# Fitting a minibinder to a bS18 acetyltransferase

How do you satisfy exposed hydrophobic side chains and a cluster of polar groups with one small protein? That is the problem on the [ribosomal protein bS18]-alanine N-acetyltransferase from Bacillaceae. The site offers a nonpolar patch (F48, W67, V69, L70) alongside a region where aromatics mix with acids, amides and backbone hydrogen-bonding groups.

Target sequence: MMKEVKQETKVREMLIEDLPSVIVIENESFKTPWKKRDFLHDLLKNTFSHYLVIEKDKEVVGYCGIWIVLESAQITNIAISPKERGHQLGKKLFNEVLNHAREQGATELTLEVRESNVIAQNLYKHFGMKIVGKREGYYQDNGEDALVMWVKL

Starting minibinder, 89 residues: MFFALERLARELEDAGNAGDVEEIDEIVDELIPIAEYIRPRRREVDELAAAGASPEVVEELREVLSEMARRVAPLLFRSHAARYGGSRQ

Computed backbone of the complex, before any changes:
């Protein structure tokens, strides 16, 4: 019986030193990416901000930004490097984000996601998220609507 | 405090529509103390309950604080989206 090679994956809090890798992932993932100054402002100056990264073999391959206000959490953005292609990393990161929000006292979590991003929507539905609203014209690049999704933690 | 939250919600809508980043930041600076007020006040209400205060009074105080939390958190989330362009996914 052949043993499979283990890939080491780990979710942890983001460090400032992770920003170069996070910015690469951001630029590879989105048409209207944040710049370094946006990450720095959110990470260092916003009181409610929490960031997690996911490592594969000690390399940062994804991240999630979250605001947590009392019992309410909102994902501000989430991405997995397009080069990693697996939905397993996205599931692992999102599961740990839910755990982190619970640990911080949140009892509910929301996010916005493109109406056309069915892959992400199905991931969120897998974790019990439901569509509770829509924000018309939310995305500036093409005027696409966002779906608002929600879960009880 | 609820009057202030209604005013800030209207100001945030206007500032977001105008793309007025400085006004959004000022609105956030007003929202933060409101959000930070709630947790210490919840602790005070818990202490009143432990000291034998009327269960009806305790529940009323908890409900007021919970309603404040339900109003302030979405405004802070909306301010983040208005300030930074929102989620990119």
């Amino acid at each position: 019986m052949m043993k499979e090679v283990k890939q080491e994956t780990k979710v942890r809090e983001m460090l400032i030193e992770d920003l170069p890798s996070v910015i690469v992932i951001e630029n590879e993932s989105f048409k209207t990416p944040w710049k370094k100054r946006d990450f720095l402002h959110d990470l260092l100056k916003n009181t409610f901000s929490h960031y997690l990264v996911i490592e594969k073999d000690k390399e940062v391959v994804g991240y999630c930004g979250i605001w947590i206000v009392l019992e309410s959490a909102q994902i501000t953005n989430i991405a997995i490097s397009p080069k990693e292609r697996g939905h397993q990393l996205g599931k692992k990161l999102f599961n740990e984000v839910l755990n982190h929000a619970r640990e911080q006292g949140a009892t509910e979590l929301t996010l916005e996601v493109r109406e056309s991003n069915v892959i992400a929507q199905n991931l969120y539905k897998h974790f019990g998220m439901k569509i509770v609203g829509k924000r018309e014209g939310y995305y500036q690049d093409n005027g696409e609507d966002a779906l608002v999704m929600w879960v009880k933690l | 405090m609820f009057f202030a939250l209604e005013r800030l919600a209207r100001e945030l809508e206007d500032a977001g529509n105008a793309g007025d980043v400085e006004e959004i930041d000022e609105i956030v600076d007003e929202l933060i103390p409101i959000a930070e007020y709630i947790r210490p006040r919840r602790r005070e209400v818990d202490e009143l309950a432990a000291a034998g205060a009327s269960p009806e009074v305790v529940e009323e105080l908890r409900e007021v604080l919970s309603e404040m939390a339900r109003r302030v958190a979405p405004l802070l989330f909306r301010s983040h989206a208005a300030r930074y362009g929102g989620s990119r996914q």

Nothing here is measured in the lab: all structures and outcomes are computed. Each design modifies the best one so far, called the reference. Replacements are always in the binder, and target residues are labelled as such.

## Design 1: A81D, R83K, R88H, Q89P

In helix 3, A81 grazes target Y138 and R83 grazes target H41. In the tail, R88 forms a salt bridge with target E26 and lies against F30, W34 and N77. The terminal Q89 hydrogen-bonds to target N77, Y124, Y139 and the backbone of E112 and R114.

Next to the reference, this variant is predicted to bind far worse. H88 swaps the salt bridge for hydrogen bonds, P89 keeps only the Y139 bond, and K83 has no lasting partner. D81 bonds to target Y138 but brings negative charge near target E112. Lost tail bonds and repulsion are both plausible causes.

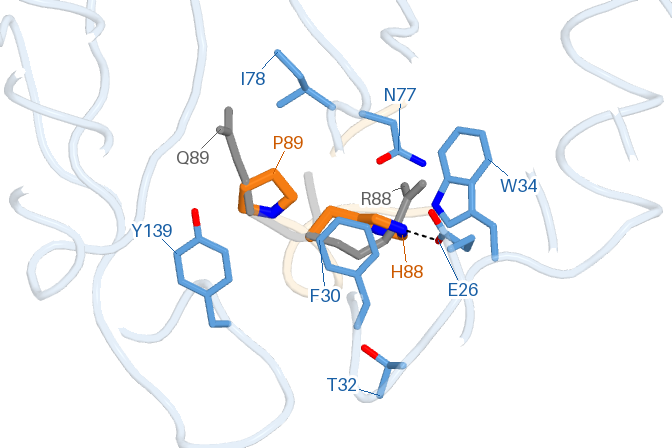
R88H and Q89P near target E26, F30, W34, N77 and Y139, with old side chains gray, new ones orange and target residues blue. Throughout, dashed lines are the polar contacts of just the one model drawn; the text counts only contacts that most of the models share.

## Design 2: R88Q

Here only R88, the salt-bridge partner of target E26, is replaced.

As a result, predicted affinity is lost. Q88 still hydrogen-bonds to target E26 and finds backbone partners at T32, T76 and I78, but binder Q89 loses its bonds to target N77 and R114. Neutral hydrogen bonds apparently cannot make up for the ion pair and its effect on tail placement.

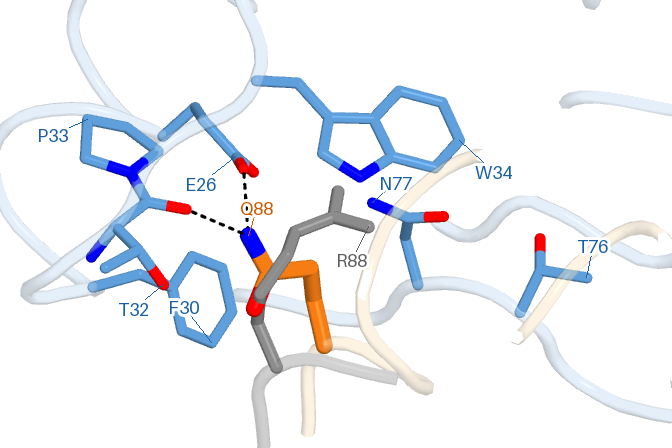
R88Q beside target E26, F30, T32, W34 and N77.

## Design 3: E36Q, L76P, F77A, Q89I

E36 in helix 2 only brushes target T47. In helix 3, L76 covers target F48, W67 and V69, while F77 spans target W67, V69 and residues 72 to 74. Q89 holds the tail's end through hydrogen bonds.

This binder is predicted to underperform the reference by a wide margin, and it cannot be placed reliably on the target. Proline disrupts helices, alanine removes an aromatic ring, and isoleucine has no polar side chain. Any of these could contribute.

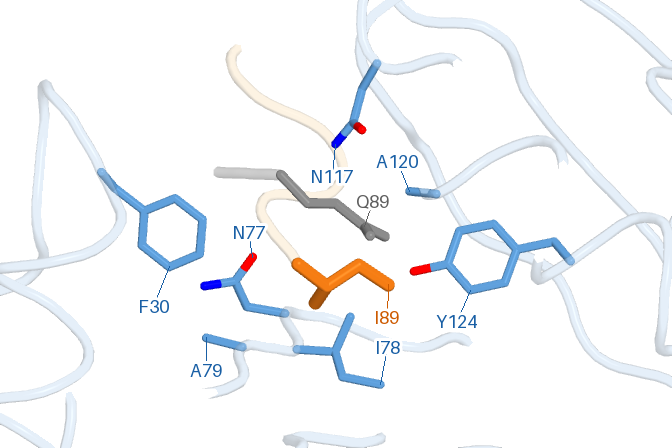
Q89I, laid onto the reference pose, near target F30, N77, I78 and Y124.

## Design 4: I32V, R42Y, E59A, R78E

In helix 2, I32 touches target F48 and R42 forms a salt bridge with target E71. E59 and R78 in helix 3 have no consistent partners.

In terms of predicted binding, this set is superior to the reference, so all four replacements carry forward. V32 keeps the F48 contact, Y42 rests against target E71 and hydrogen-bonds to it, E78 pairs with target R135, and A59 stays out of contact. Binder S66 also gains a bond to target E71, and A69 reaches target L70. A closer fit around L70 and E71 may help, but this design cannot apportion the credit.

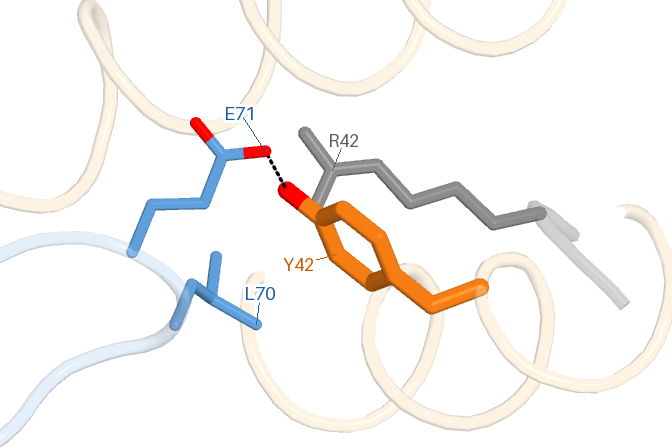
R42Y beside target L70 and E71.

## Design 5: R70N, G86Y, S87W, Q89F

R70 in helix 3 makes no lasting contact. In the tail, G86 skims target W34, T76 and Y138, S87 hydrogen-bonds to target N77, E112 and Y138, and Q89 reaches target R114 and Y124.

Predicted affinity goes down sharply. N70 stays unengaged, while the aromatics all find surface: Y86 at target Y138 and Q140, W87 around Q74, T76, E112 and Y138, and F89 at F30 and residues 75 to 78. However, position 89 gives up most of its hydrogen bonds, and R88 loses target Y63 and N77. The bulk probably displaces the tail from its polar partners.

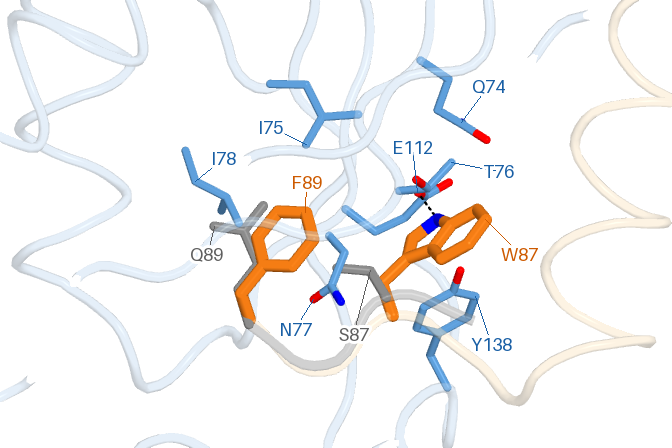
Q89F and S87W among target Q74, T76, N77, I78, E112 and Y138.

## Design 6: R88Q

This replacement returns on the updated reference, where R88 pairs with target E26 and also hydrogen-bonds to Y63.

The modelled hold on the target is looser. Q88 again makes only a neutral bond to E26, the Y63 bond is absent, and binder Q89 loses its bond to target N77. Agreement across both backgrounds supports a preference for arginine.

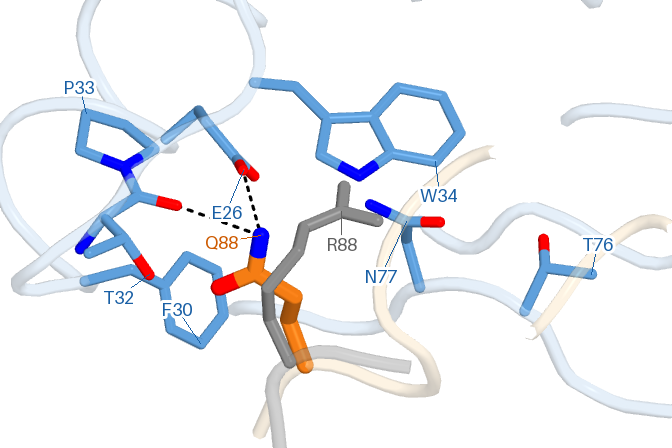
R88Q with target E26, F30, W34, T76 and N77.

## Design 7: L76Y

L76 sits in helix 3 against target F48, W67 and V69.

Next to the reference, the L76Y variant is predicted to bind worse. Tyrosine keeps those contacts and hydrogen-bonds to target N46, but binder Y84 loses its own N46 bond, and H80 loses one to target D42. The longer side chain seems to compete with its neighbours.

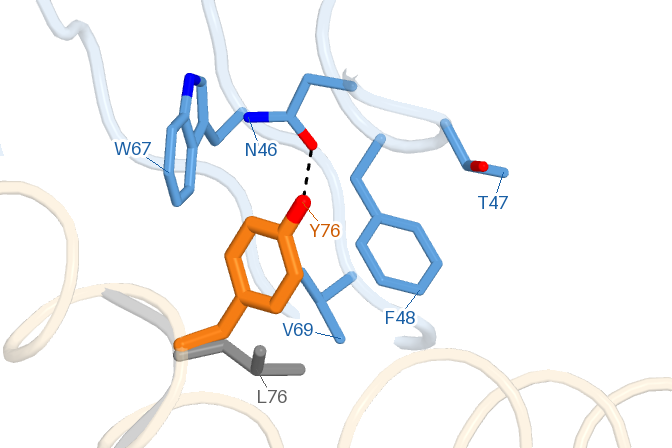
L76Y against target N46, F48, W67 and V69.

## Design 8: Q89N

Q89 lies against target I78, V113 and Y124 within its web of hydrogen bonds. Asparagine offers the same amide, one methylene shorter.

With Q89N, predicted affinity is lost. N89 retains the bonds to target E112, R114 and Y124 but misses N77 and Y139, and binder R88 lets go of target Y63. Glutamine's length likely lets the side chain and backbone satisfy their partners at once.

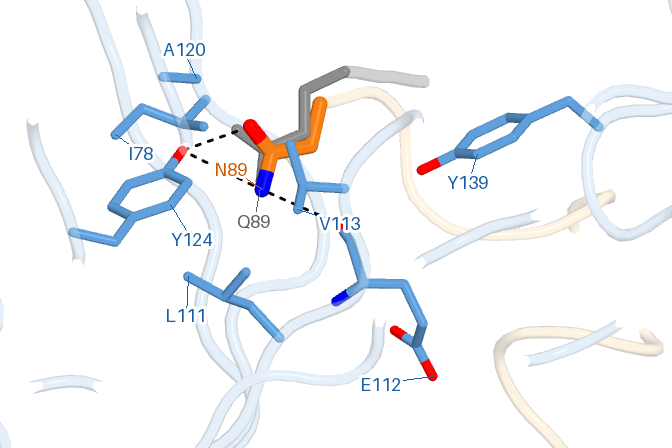
Q89N among target I78, E112, V113, Y124 and Y139.

## Design 9: L76D

The leucine covering target F48, W67 and V69 becomes aspartate.

The binder with L76D is expected to underperform the reference badly, and no dependable bound arrangement emerges. Burying a carboxylate against nonpolar groups costs desolvation energy, which probably explains the result.

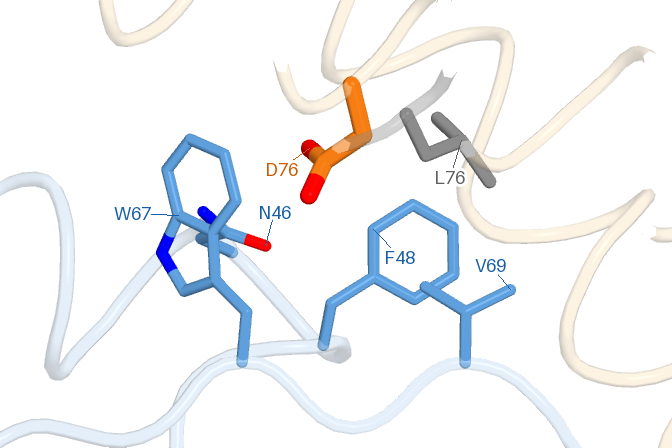
L76D near target N46, F48, W67 and V69.

## Design 10: I38V, A73S, G86R, Q89R

I38 in helix 2 touches target L70, and A73 in helix 3 touches target V69. G86 makes only glancing contacts, while Q89 bonds to target E112, R114 and Y124, among others.

For predicted binding, this combination is far inferior to the reference. V38 and S73 keep their partners, with S73 adding a bond to the V69 backbone, and R86 hardly engages. R89 leaves the glutamine's position to pair with target E26, and binder S87 loses its bonds to target E112 and Y138. The rearranged tail is a likely cause, though no replacement is isolated.

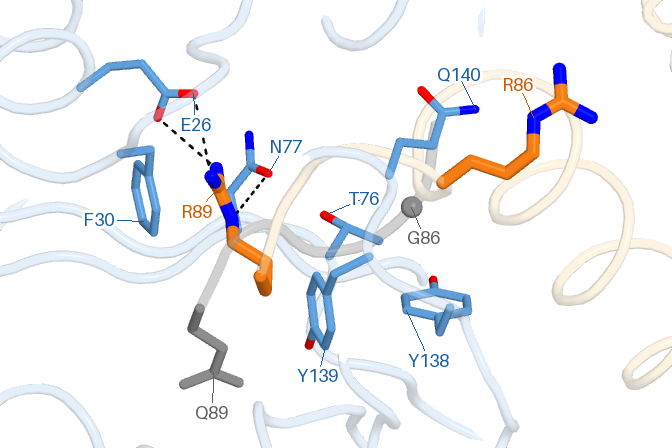
Q89R and G86R near target E26, F30, N77, Y138 and Q140.

## Design 11: Y42H

Y42 in helix 2 leans on target E71 and hydrogen-bonds to it.

Predicted affinity for Y42H goes down. Histidine scarcely reaches E71, and the contacts from binder S66 to target E71 and from A69 to target L70 disappear. Those contacts were also missing with arginine here, so tyrosine may help seat both helices.

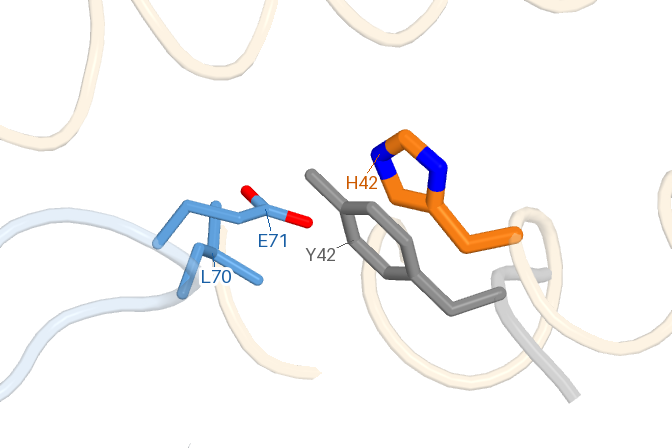
Y42H beside target L70 and E71.

## Design 12: Y84R

Y84, late in helix 3, rests against target W34 and H41 and hydrogen-bonds to W34, H41 and N46.

The computed hold on the target is much looser. R84 still touches W34 and gains a salt bridge with target D42, but tyrosine's hydrogen bonds vanish. Binder R88 and Q89 also lose their bonds to target N77, suggesting that the ring helps position the tail.

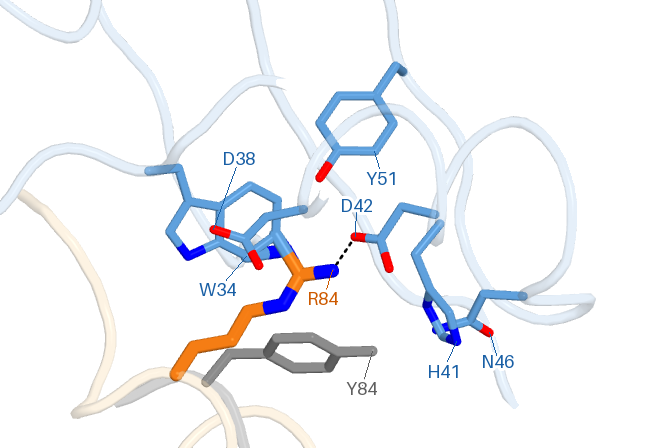
Y84R among target W34, D38, H41, D42 and N46.

## Design 13: E78V

E78 in helix 3 forms a salt bridge with target R135.

Next to the reference, E78V is predicted to bind about equally well, and E78 is kept. Valine makes no stable contact, so the bridge appears dispensable, perhaps because water competes for both charges. It is therefore unlikely to explain the gain in design 4.

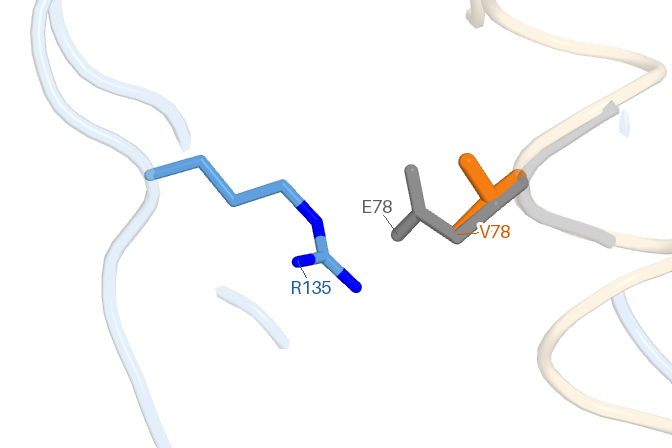
E78V near target R135.

## Design 14: A35V

A35 in helix 2 touches only target F48.

As a result of A35V, predicted affinity is gained, and this becomes the reference. Valine keeps F48 and also reaches target V69 and L70. Its extra methyl groups probably fill spare room on the nonpolar patch.

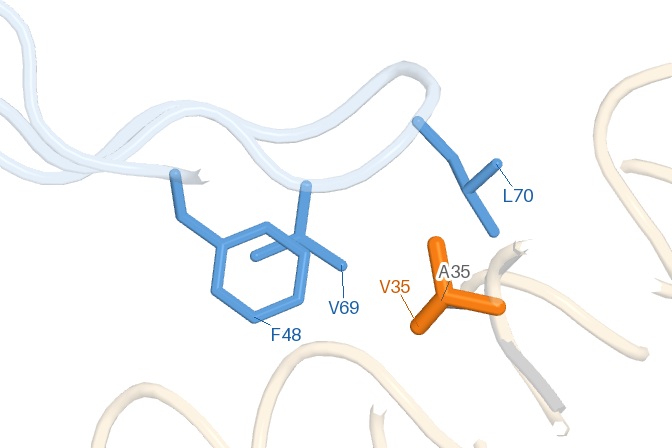
A35V against target F48, V69 and L70.

## Design 15: L76Y

L76 still covers target F48, W67 and V69, a patch it now shares with V35.

The binder with L76Y is predicted to fall far short of the reference. Y76 again takes a hydrogen bond to target N46 while binder Y84 loses its own, and now R39 and Y42 also lose contact with target L70. The fuller patch may leave less room for a ring.

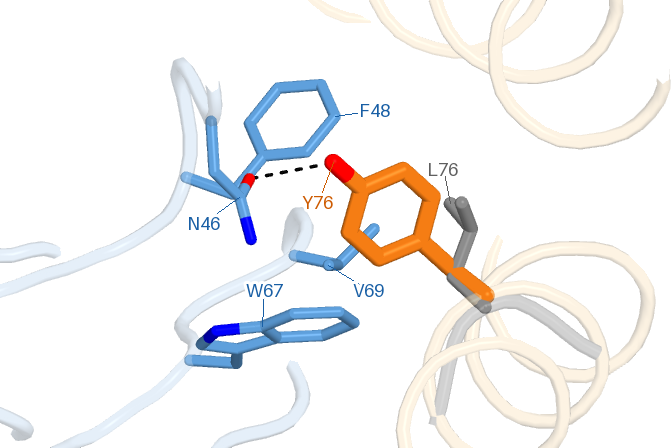
L76Y beside target N46, F48, W67 and V69.

## What the target wants

The best binder overall is design 14, carrying I32V, A35V, R42Y, E59A and R78E. Its interface is modelled with confidence, and it is predicted to bind far better than the start.

Final sequence: MFFALERLARELEDAGNAGDVEEIDEIVDELVPIVEYIRPRYREVDELAAAGASPEVVAELREVLSEMARRVAPLLFESHAARYGGSRQ

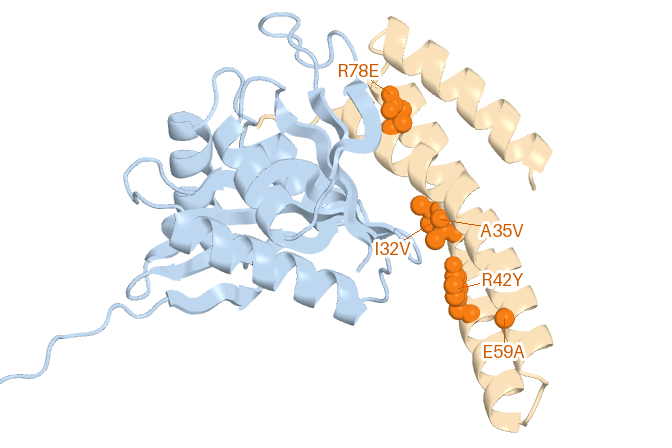
The final complex, with the target pale blue, the binder pale orange and side chains that differ from the start as orange spheres.

On the target's nonpolar patch, the predictions favor aliphatic side chains of the appropriate size: valine over alanine at binder position 35, and leucine over tyrosine or aspartate at 76. Binder V32, I38, A73 and F77 complete that surface, though none is tested alone. Tyrosine is favored over histidine at 42, beside target L70 and E71, and over arginine at 84, against target W34, H41 and N46.

In the tail, the predictions favor arginine at 88 for target E26 and full-length glutamine at 89 for the polar groups of target E112, R114 and Y124. Keeping G86 and S87 small looks prudent, although that evidence comes from combined replacements. The salt bridge at binder position 78 appears optional. Avoid charge on the nonpolar patch, proline in the contact helix, bulk in the tail, and new polar contacts that come at the expense of existing ones.